# Mutating a minibinder against a polyhydroxyalkanoic acid system protein

A methionine, flanked by a second methionine and close to a phenylalanine, marks the site examined here. The target is a polyhydroxyalkanoic acid system protein from Hymenobacteraceae, possibly a single domain of it, and the binder is a helical miniprotein of 66 residues. All structures and binding effects described here are predicted by computation, and none is measured.

Target sequence: MAKTLQYEGIKPEAFDQMKSKLKSFGLDLRENSGGFSEKGVSGKYNYSPENESLVLDELSVGFPASMMLSLDSLQQRMTEIVVQYGGRPKQ

Starting binder sequence: ESEYDEARRLFRRAVRRGRFSEGTMRRIAELLARYYSGFAPDPREAYNRALRYLERLDRRLRAAQQ

The predicted pose of the binder on its target:
């Protein structure tokens, strides 16, 4: 099941660093908003530098990625990365 | 050739043959665990999850040949 994650407190410089980190994992977030779909891991994102907010929507883990990880583990990892770069989950 | 492409090739060949050898299962799980390492909070758990998936698939494929 796809889920939406909302984060705040992500400064533009931190988002740039996050994009580089995510690219090393194979997720290419080249712009402030868009979609990604790479070998079973997919989603949409929208970063607002004005609001310092990031929305991850339609996250999905399909075959073959689903052999290795669950949607819950992907969500946990994304949150860990956001926190690593100074952001926090919205309530 | 990437770890993903090699794993995919091994997987497709085993499915066509209707079974996975133990060595093929381990190799696929190793390749995929490396490829997805940034997404998995626990790489050892990810490897074992892949092995269990392949073992179940192997059993289903073998049963389909009966």
């Amino acid at each position: 099941m796809a889920k939406t994650l909302q984060y705040e407190g992500i400064k533009p410089e931190a988002f740039d660093q996050m994009k580089s980190k995510l690219k090393s994992f194979g997720l290419d977030l080249r712009e402030n908003s868009g979609g990604f779909s790479e070998k079973g891991v997919s989603g949409k994102y929208n970063y607002s530098p004005e609001n310092e907010s990031l929305v991850l929507d339609e996250l999905s883990v399909g075959f073959p990625a689903s052999m290795m990880l669950s949607l819950d583990s992907l969500q946990q990892r994304m949150t860990e990365i956001v926190v690593q770069y100074g952001g926090r989950p919205k309530q | 050739e990437s770890e993903y492409d090699e794993a995919r090739r091994l997987f497709r060949r085993a499915v066509r043959r209707g079974r996975f050898s133990e060595g093929t299962m381990r190799r696929i799980a190793e390749l995929l665990a490396r490829y997805y390492s940034g997404f998995a909070p626990d790489p050892r758990e990810a490897y074992n999850r892949a092995l269990r998936y392949l073992e179940r698939l192997d059993r289903r494929l073998r049963a389909a040949q009966q």

That methionine is target M67. In the starting model, binder L32 on helix 2 and R49, A50, Y53 and L54 on helix 3 gather around it. Helix 1 meets target F63 and P64, while binder F39 lies against a hydrophobic patch formed by target F25, L27, V41 and L69.

Each candidate is compared with the template, the best design up to that point. Mutations always refer to the binder.

## Y47W+R49K

Y47W+R49K is predicted to be harmless, with no clear benefit. On helix 3, Y47 only grazes target M68, and tryptophan finds no stable partner. R49 lies against target M67, M68 and L69, whereas the shorter lysine just brushes the methionines, suggesting that the arginine's packing is dispensable. The template is unchanged.

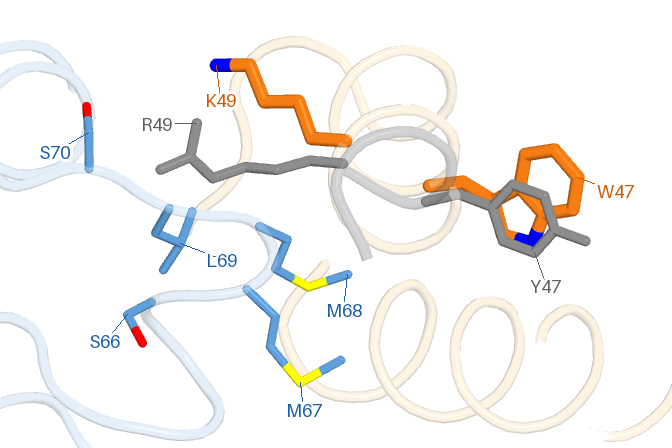
R49K and Y47W beside target S66 to S70, with old side chains in gray, new ones in orange and target residues in blue. These views use one predicted model apiece and draw its polar contacts as dashes; the discussion ignores those that don't recur across predictions.

## L32I+R49K

Predicted affinity falls with L32I+R49K. In the template, L32 rests on target M67 and M68, but the candidate has no reliable bound model from which to read new contacts. Because R49K was tolerated in the previous pair, suspicion falls on the isoleucine. Neither mutation is kept.

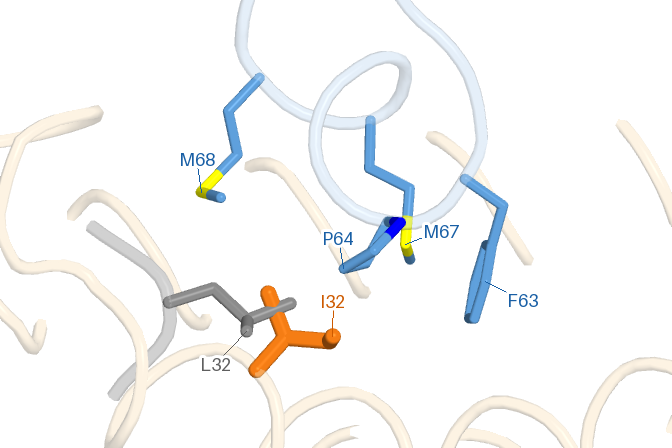
L32I near target F63, P64, M67 and M68.

## F39L

F39L is computed to be strongly favorable. At the end of helix 2, the phenylalanine touches target F25, L27, V41 and L69, and leucine retains F25 and L27. Binder P41 also gains target Q76. These contacts do not explain so large a gain, but a smaller, nonplanar side chain may fit the patch with less strain. This candidate becomes the template.

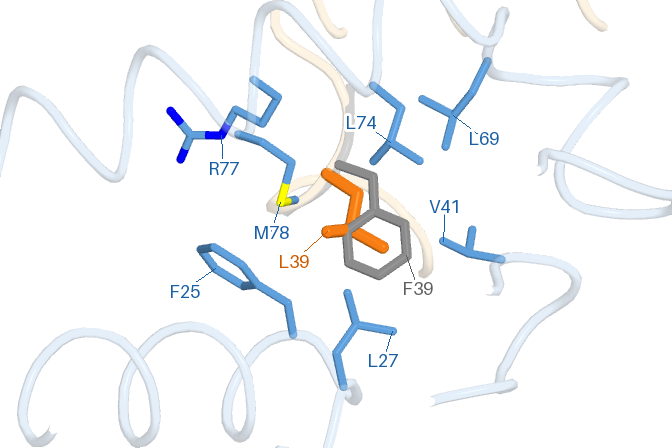
F39L among target F25, L27, V41 and L69.

## L39M+Y47W

With L39M+Y47W, predicted affinity holds about level. Methionine keeps target F25 and trades L27 for L69, while W47 skims target M68 much as the tyrosine does. The patch appears to accept another flexible aliphatic side chain, but the template retains L39 and Y47.

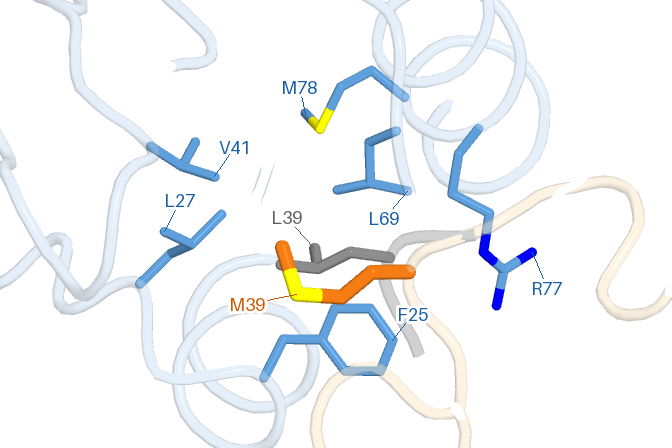
L39M near target F25, L27, V41 and L69.

## R8M+G38V

R8M+G38V is predicted to be helpful. R8 on helix 1 has no lasting contact, whereas methionine settles on target F63 and P64, a nonpolar surface that plausibly suits it better. V38 preserves the glycine's backbone hydrogen bond to target R77.

Nearby, binder Y35 and Y36 gain target F25 and binder L39 gains target V41, although Y36 loses a hydrogen bond to the target A65 backbone. The credit cannot be divided between the mutations, and both enter the template.

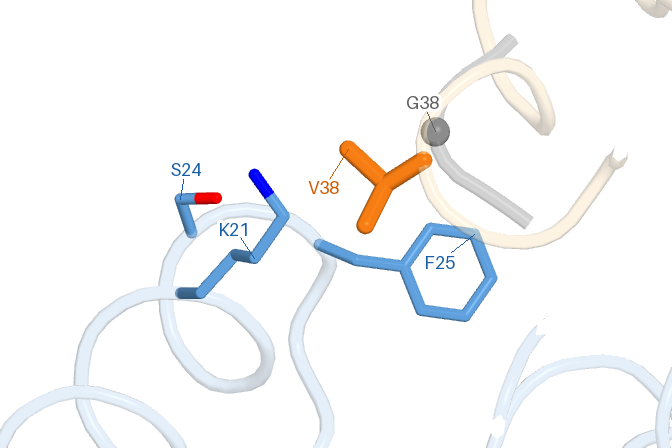
G38V beside target K21, S24 and F25.

## A46L+Y47L

The helix 3 pair A46L+Y47L is computed to be unfavorable. L46 adds target L69 to the alanine's contact with M68, while L47 loses the tyrosine's faint contact with M68. Binder V38 gains target K21 and F25, but R49 pulls away from target S66, M67 and L69. Extra bulk at position 46 may unsettle the helix's fit. Both mutations are dropped.

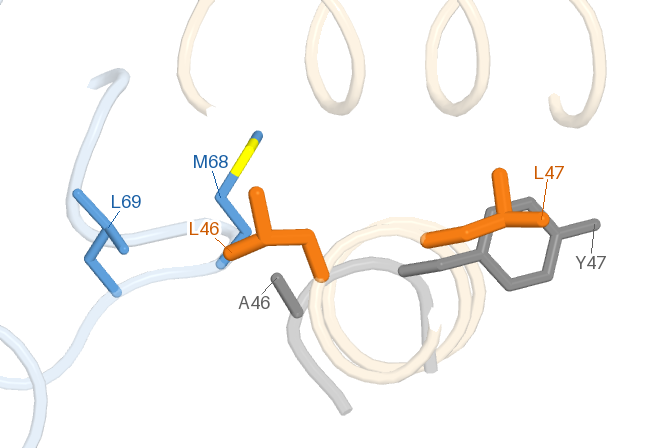
A46L and Y47L next to target M68 and L69.

## A40V

A40V leaves predicted affinity essentially unchanged. In the loop after helix 2, alanine lightly touches target L69 and R77, and valine sits more firmly on L69. Binder V38 gains target K21, and P41 gains target R77. The added contact brings no evident benefit, so A40 stays.

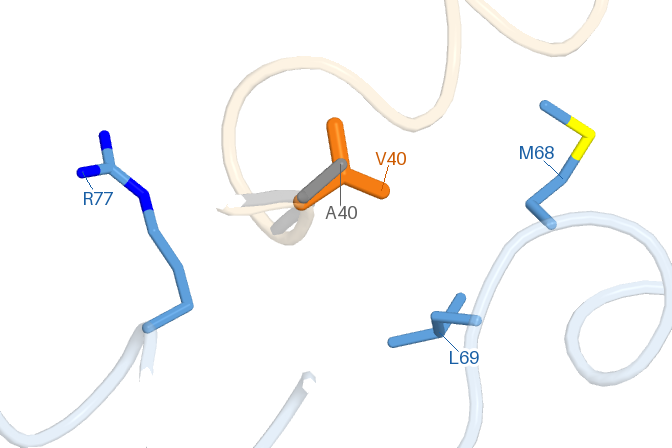
A40V near target M68, L69 and R77.

## L32F+V38W

Predicted affinity falls for L32F+V38W. F32 keeps target M67 and M68 and adds P64. W38 maintains the backbone bond to target R77 and spreads over L22, F25, L27 and I81. However, binder P41 leaves target S73 and Q76, and R49 loses its hydrogen bond to the target S66 backbone. Either ring may be pushing the binder out of position, and the template stands.

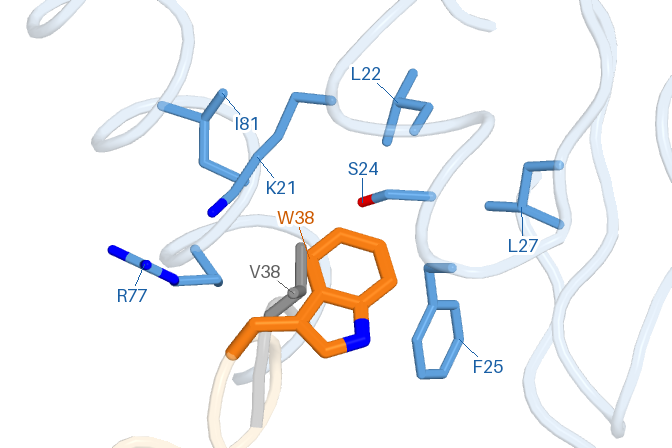
V38W among target L22, F25, L27, R77 and I81.

## F11Y

F11Y is predicted to be harmless. On helix 1, phenylalanine touches target F63 and M67, and tyrosine keeps only F63. The shared aromatic ring seems sufficient, with no advantage from the hydroxyl. The template keeps F11.

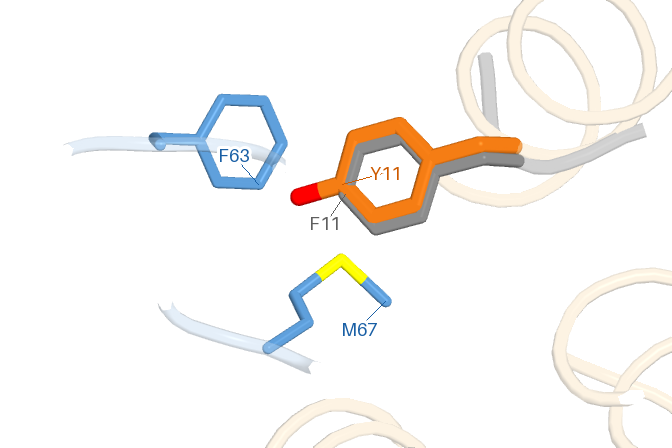
F11Y beside target F63 and M67.

## P43F

P43F is computed to be neutral. Neither side chain at this position, early in helix 3, holds a contact with the target, which probably explains the tolerance. Elsewhere, binder P41 shifts from target S73 and Q76 to R77, V38 gains target F25, and R49 loses its bond to target S66. The mutation is not adopted.

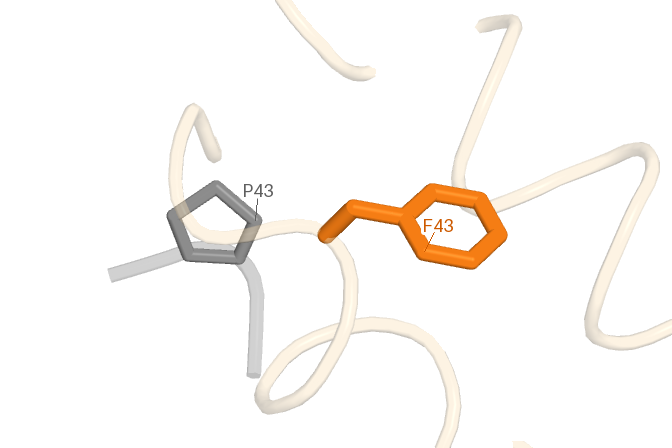
P43F, with no target residue close enough to be drawn.

## A50I+L54K

Predicted affinity falls sharply with A50I+L54K. I50 retains the backbone-to-backbone hydrogen bond with target M67, but its packing moves from M68 to M67. L54 rests on target M67, and lysine gives up that contact. Binder Y35, L39 and P41 also lose partners. Crowding at position 50, loss of a hydrophobic contact at 54, or both could be responsible. The pair is discarded.

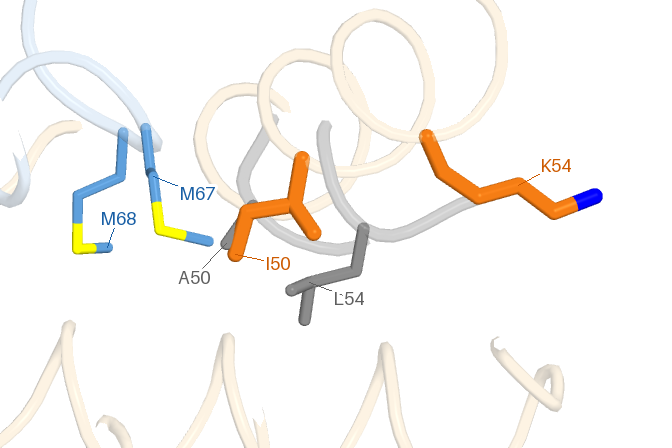
A50I and L54K near target M67 and M68.

## Y4W+L39Y

Y4W+L39Y is computed to be strongly unfavorable. W4 meets target K39 and P64, just as the tyrosine does. Binder Y39 keeps target L27, V41 and L74 but exchanges F25 for L69. Binder Y35 and Y36 lose target F25 too, and R49 loses its bond to target S66.

A ring with a polar hydroxyl may fit this hydrophobic patch poorly, in line with the gain from F39L, though W4 could contribute. The template is unchanged.

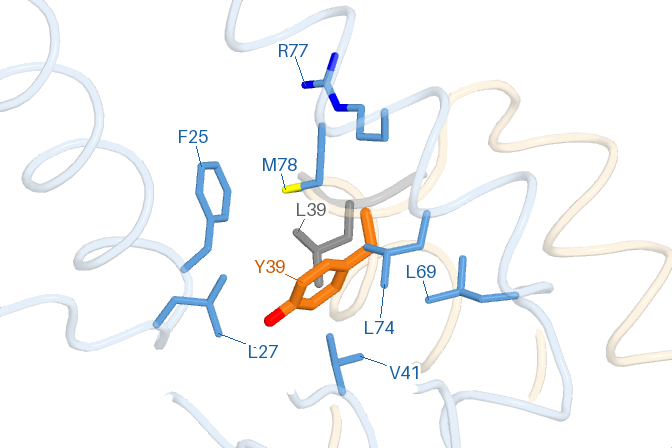
L39Y among target F25, L27, V41, L69 and L74.

## L32I

On its own, L32I is predicted to be very harmful. Leucine spans target M67 and M68, while isoleucine reaches only M68. Binder R49 also loses target S66, M67 and L69, although V38 gains target K21. The two side chains have the same size, so shape is the likely cause: branching next to the backbone may prevent a close fit against M67. L32 stays.

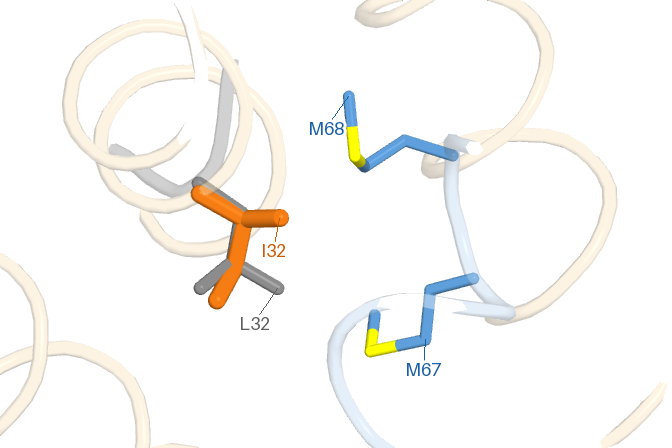
L32I next to target M67 and M68.

## I28A+Y35F

Predicted affinity falls with I28A+Y35F, both on helix 2. Alanine removes the slight contact of I28 with target M67. F35 still lies against target F25 and K39 but cannot make the tyrosine's hydrogen bond to the F25 backbone. Binder R49 moves its hydrogen bond from target S66 to M68 and loses packing on M67 and L69. The cost cannot be assigned to either mutation, and neither is kept.

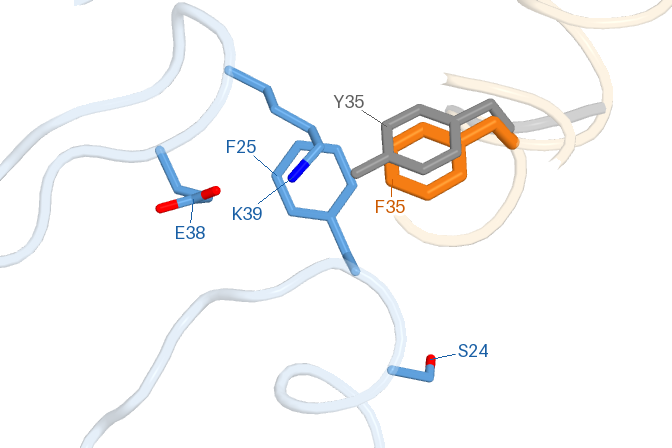
Y35F near target S24, F25, E38 and K39.

## M8L

M8L is computed to be unfavorable. Methionine covers both target F63 and P64, whereas leucine touches only P64. Hydrophobicity alone is apparently insufficient here, and the longer, unbranched chain may be needed to reach F63. The template retains M8.

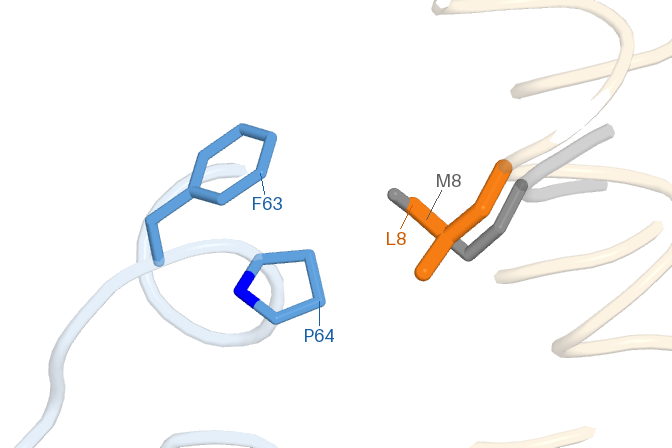
M8L beside target F63 and P64.

## Y4S

Y4S is predicted to be harmful. Near the start of helix 1, tyrosine lies against target K39 and P64, and serine keeps only K39. Binder D5 forms a salt bridge with target K39, Y36 regains its bond to the target A65 backbone, and V38 meets target K21. These additions seem not to replace a ring resting on the proline, so Y4 remains.

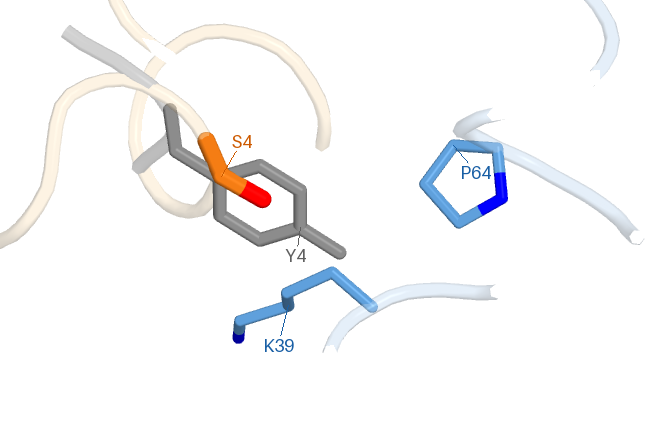
Y4S near target K39 and P64.

## R49E+Y53K

For R49E+Y53K, predicted affinity falls. R49 bonds to the target S66 backbone and runs along M67 through S70, while glutamate only grazes M67. K53 keeps target M67 and bonds to the S66 backbone, but loses the tyrosine's contact with F63.

Binder Y36 recovers its bond to target A65, yet A50 loses its backbone bond with target M67. That loss and the missing aromatic contact are plausible causes, but neither is isolated. The template stands.

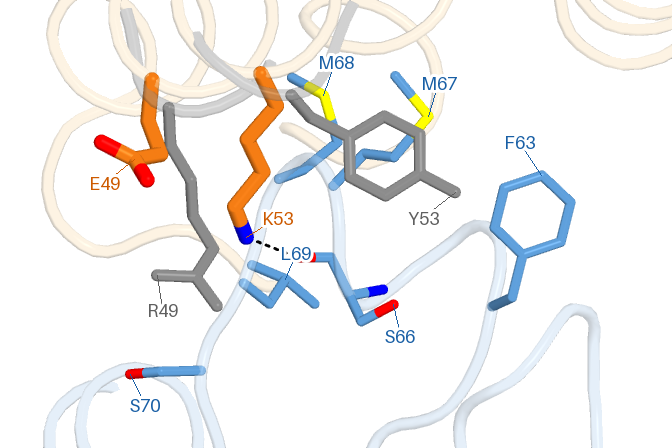
R49E and Y53K near target F63 and S66 to S70.

## Y35A+R49S

Y35A+R49S is computed to be favorable. A35 gives up the tyrosine's hydrogen bond and its contact with target K39, and only brushes target F25. S49 replaces the arginine's extended contacts with a hydrogen bond to the target M67 backbone. Binder V38 gains target K21 and F25, and P41 moves from target S73 and Q76 to R77.

Shorter side chains may let the binder seat more closely, although their separate effects are unknown. Both mutations join the template.

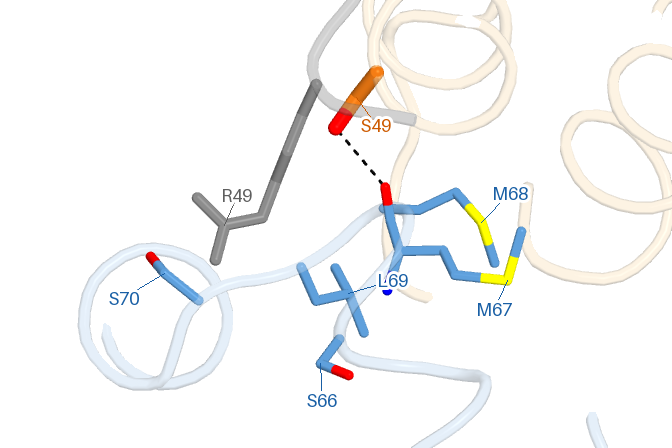
R49S beside target S66, M67, M68, L69 and S70.

## L32V+L54Y

Predicted affinity falls steeply with L32V+L54Y. Valine keeps target M68 but loses M67, while Y54 touches M67 as the leucine does. Binder Y36 gains target L69, but M8 loses target F63, S49 loses its bond to target M67, and A50 loses target M68. Valine branches next to the backbone like isoleucine and may share its problem, though Y54 could also contribute. The pair is not kept.

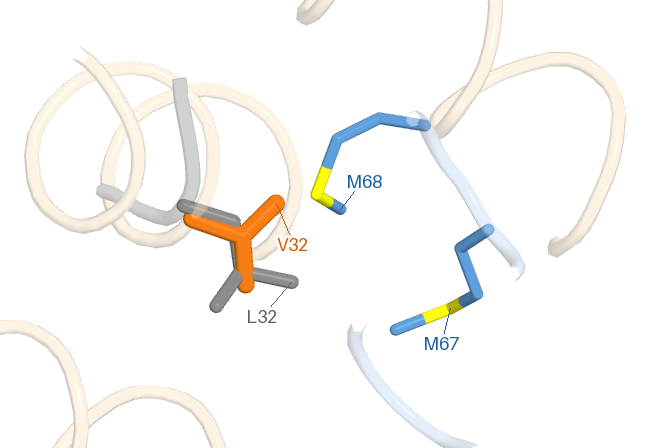
L32V next to target M67 and M68.

## The final design

The best design overall carries R8M+Y35A+G38V+F39L+R49S. It is predicted to bind far better than the starting design, and its interface is modelled with confidence.

Final binder sequence: ESEYDEAMRLFRRAVRRGRFSEGTMRRIAELLARAYSVLAPDPREAYNSALRYLERLDRRLRAAQQ

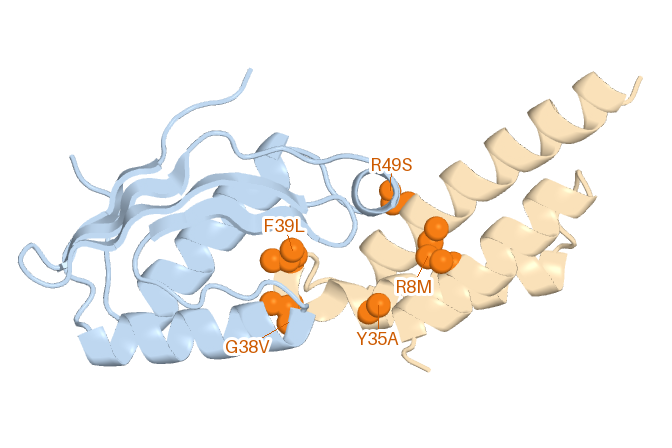
The final complex, with the target in pale blue, the binder in pale orange and side chains that differ from the start as orange spheres.

## What the target wants from a binder

The predictions favor a close hydrophobic fit around target M67 and M68. Leucine at binder position 32 spans both, and isoleucine, and probably valine, should be avoided there. Binder A46, A50, Y53 and L54 complete this surface, with S49 and A50 hydrogen bonding to the M67 backbone. Enlarging the alanines or placing lysine at 53 or 54 is disfavored, though each was tested only in a pair.

At the patch around target F25, the predictions favor an aliphatic side chain at binder position 39, with leucine clearly ahead of phenylalanine and methionine apparently acceptable. Binder Y36 and V38 support this region and bond to the target K39 backbone and to R77, respectively. Paired mutations point toward alanine at 35, and away from tryptophan at 38 and tyrosine at 39.

Over target F63 and P64, the computed preference is for methionine rather than leucine at binder position 8 and tyrosine rather than serine at 4, with either phenylalanine or tyrosine at 11. Larger side chains at 40, 43 and 47 offer no predicted gain. Throughout the site, the predictions favor well-fitting side chains over added bulk.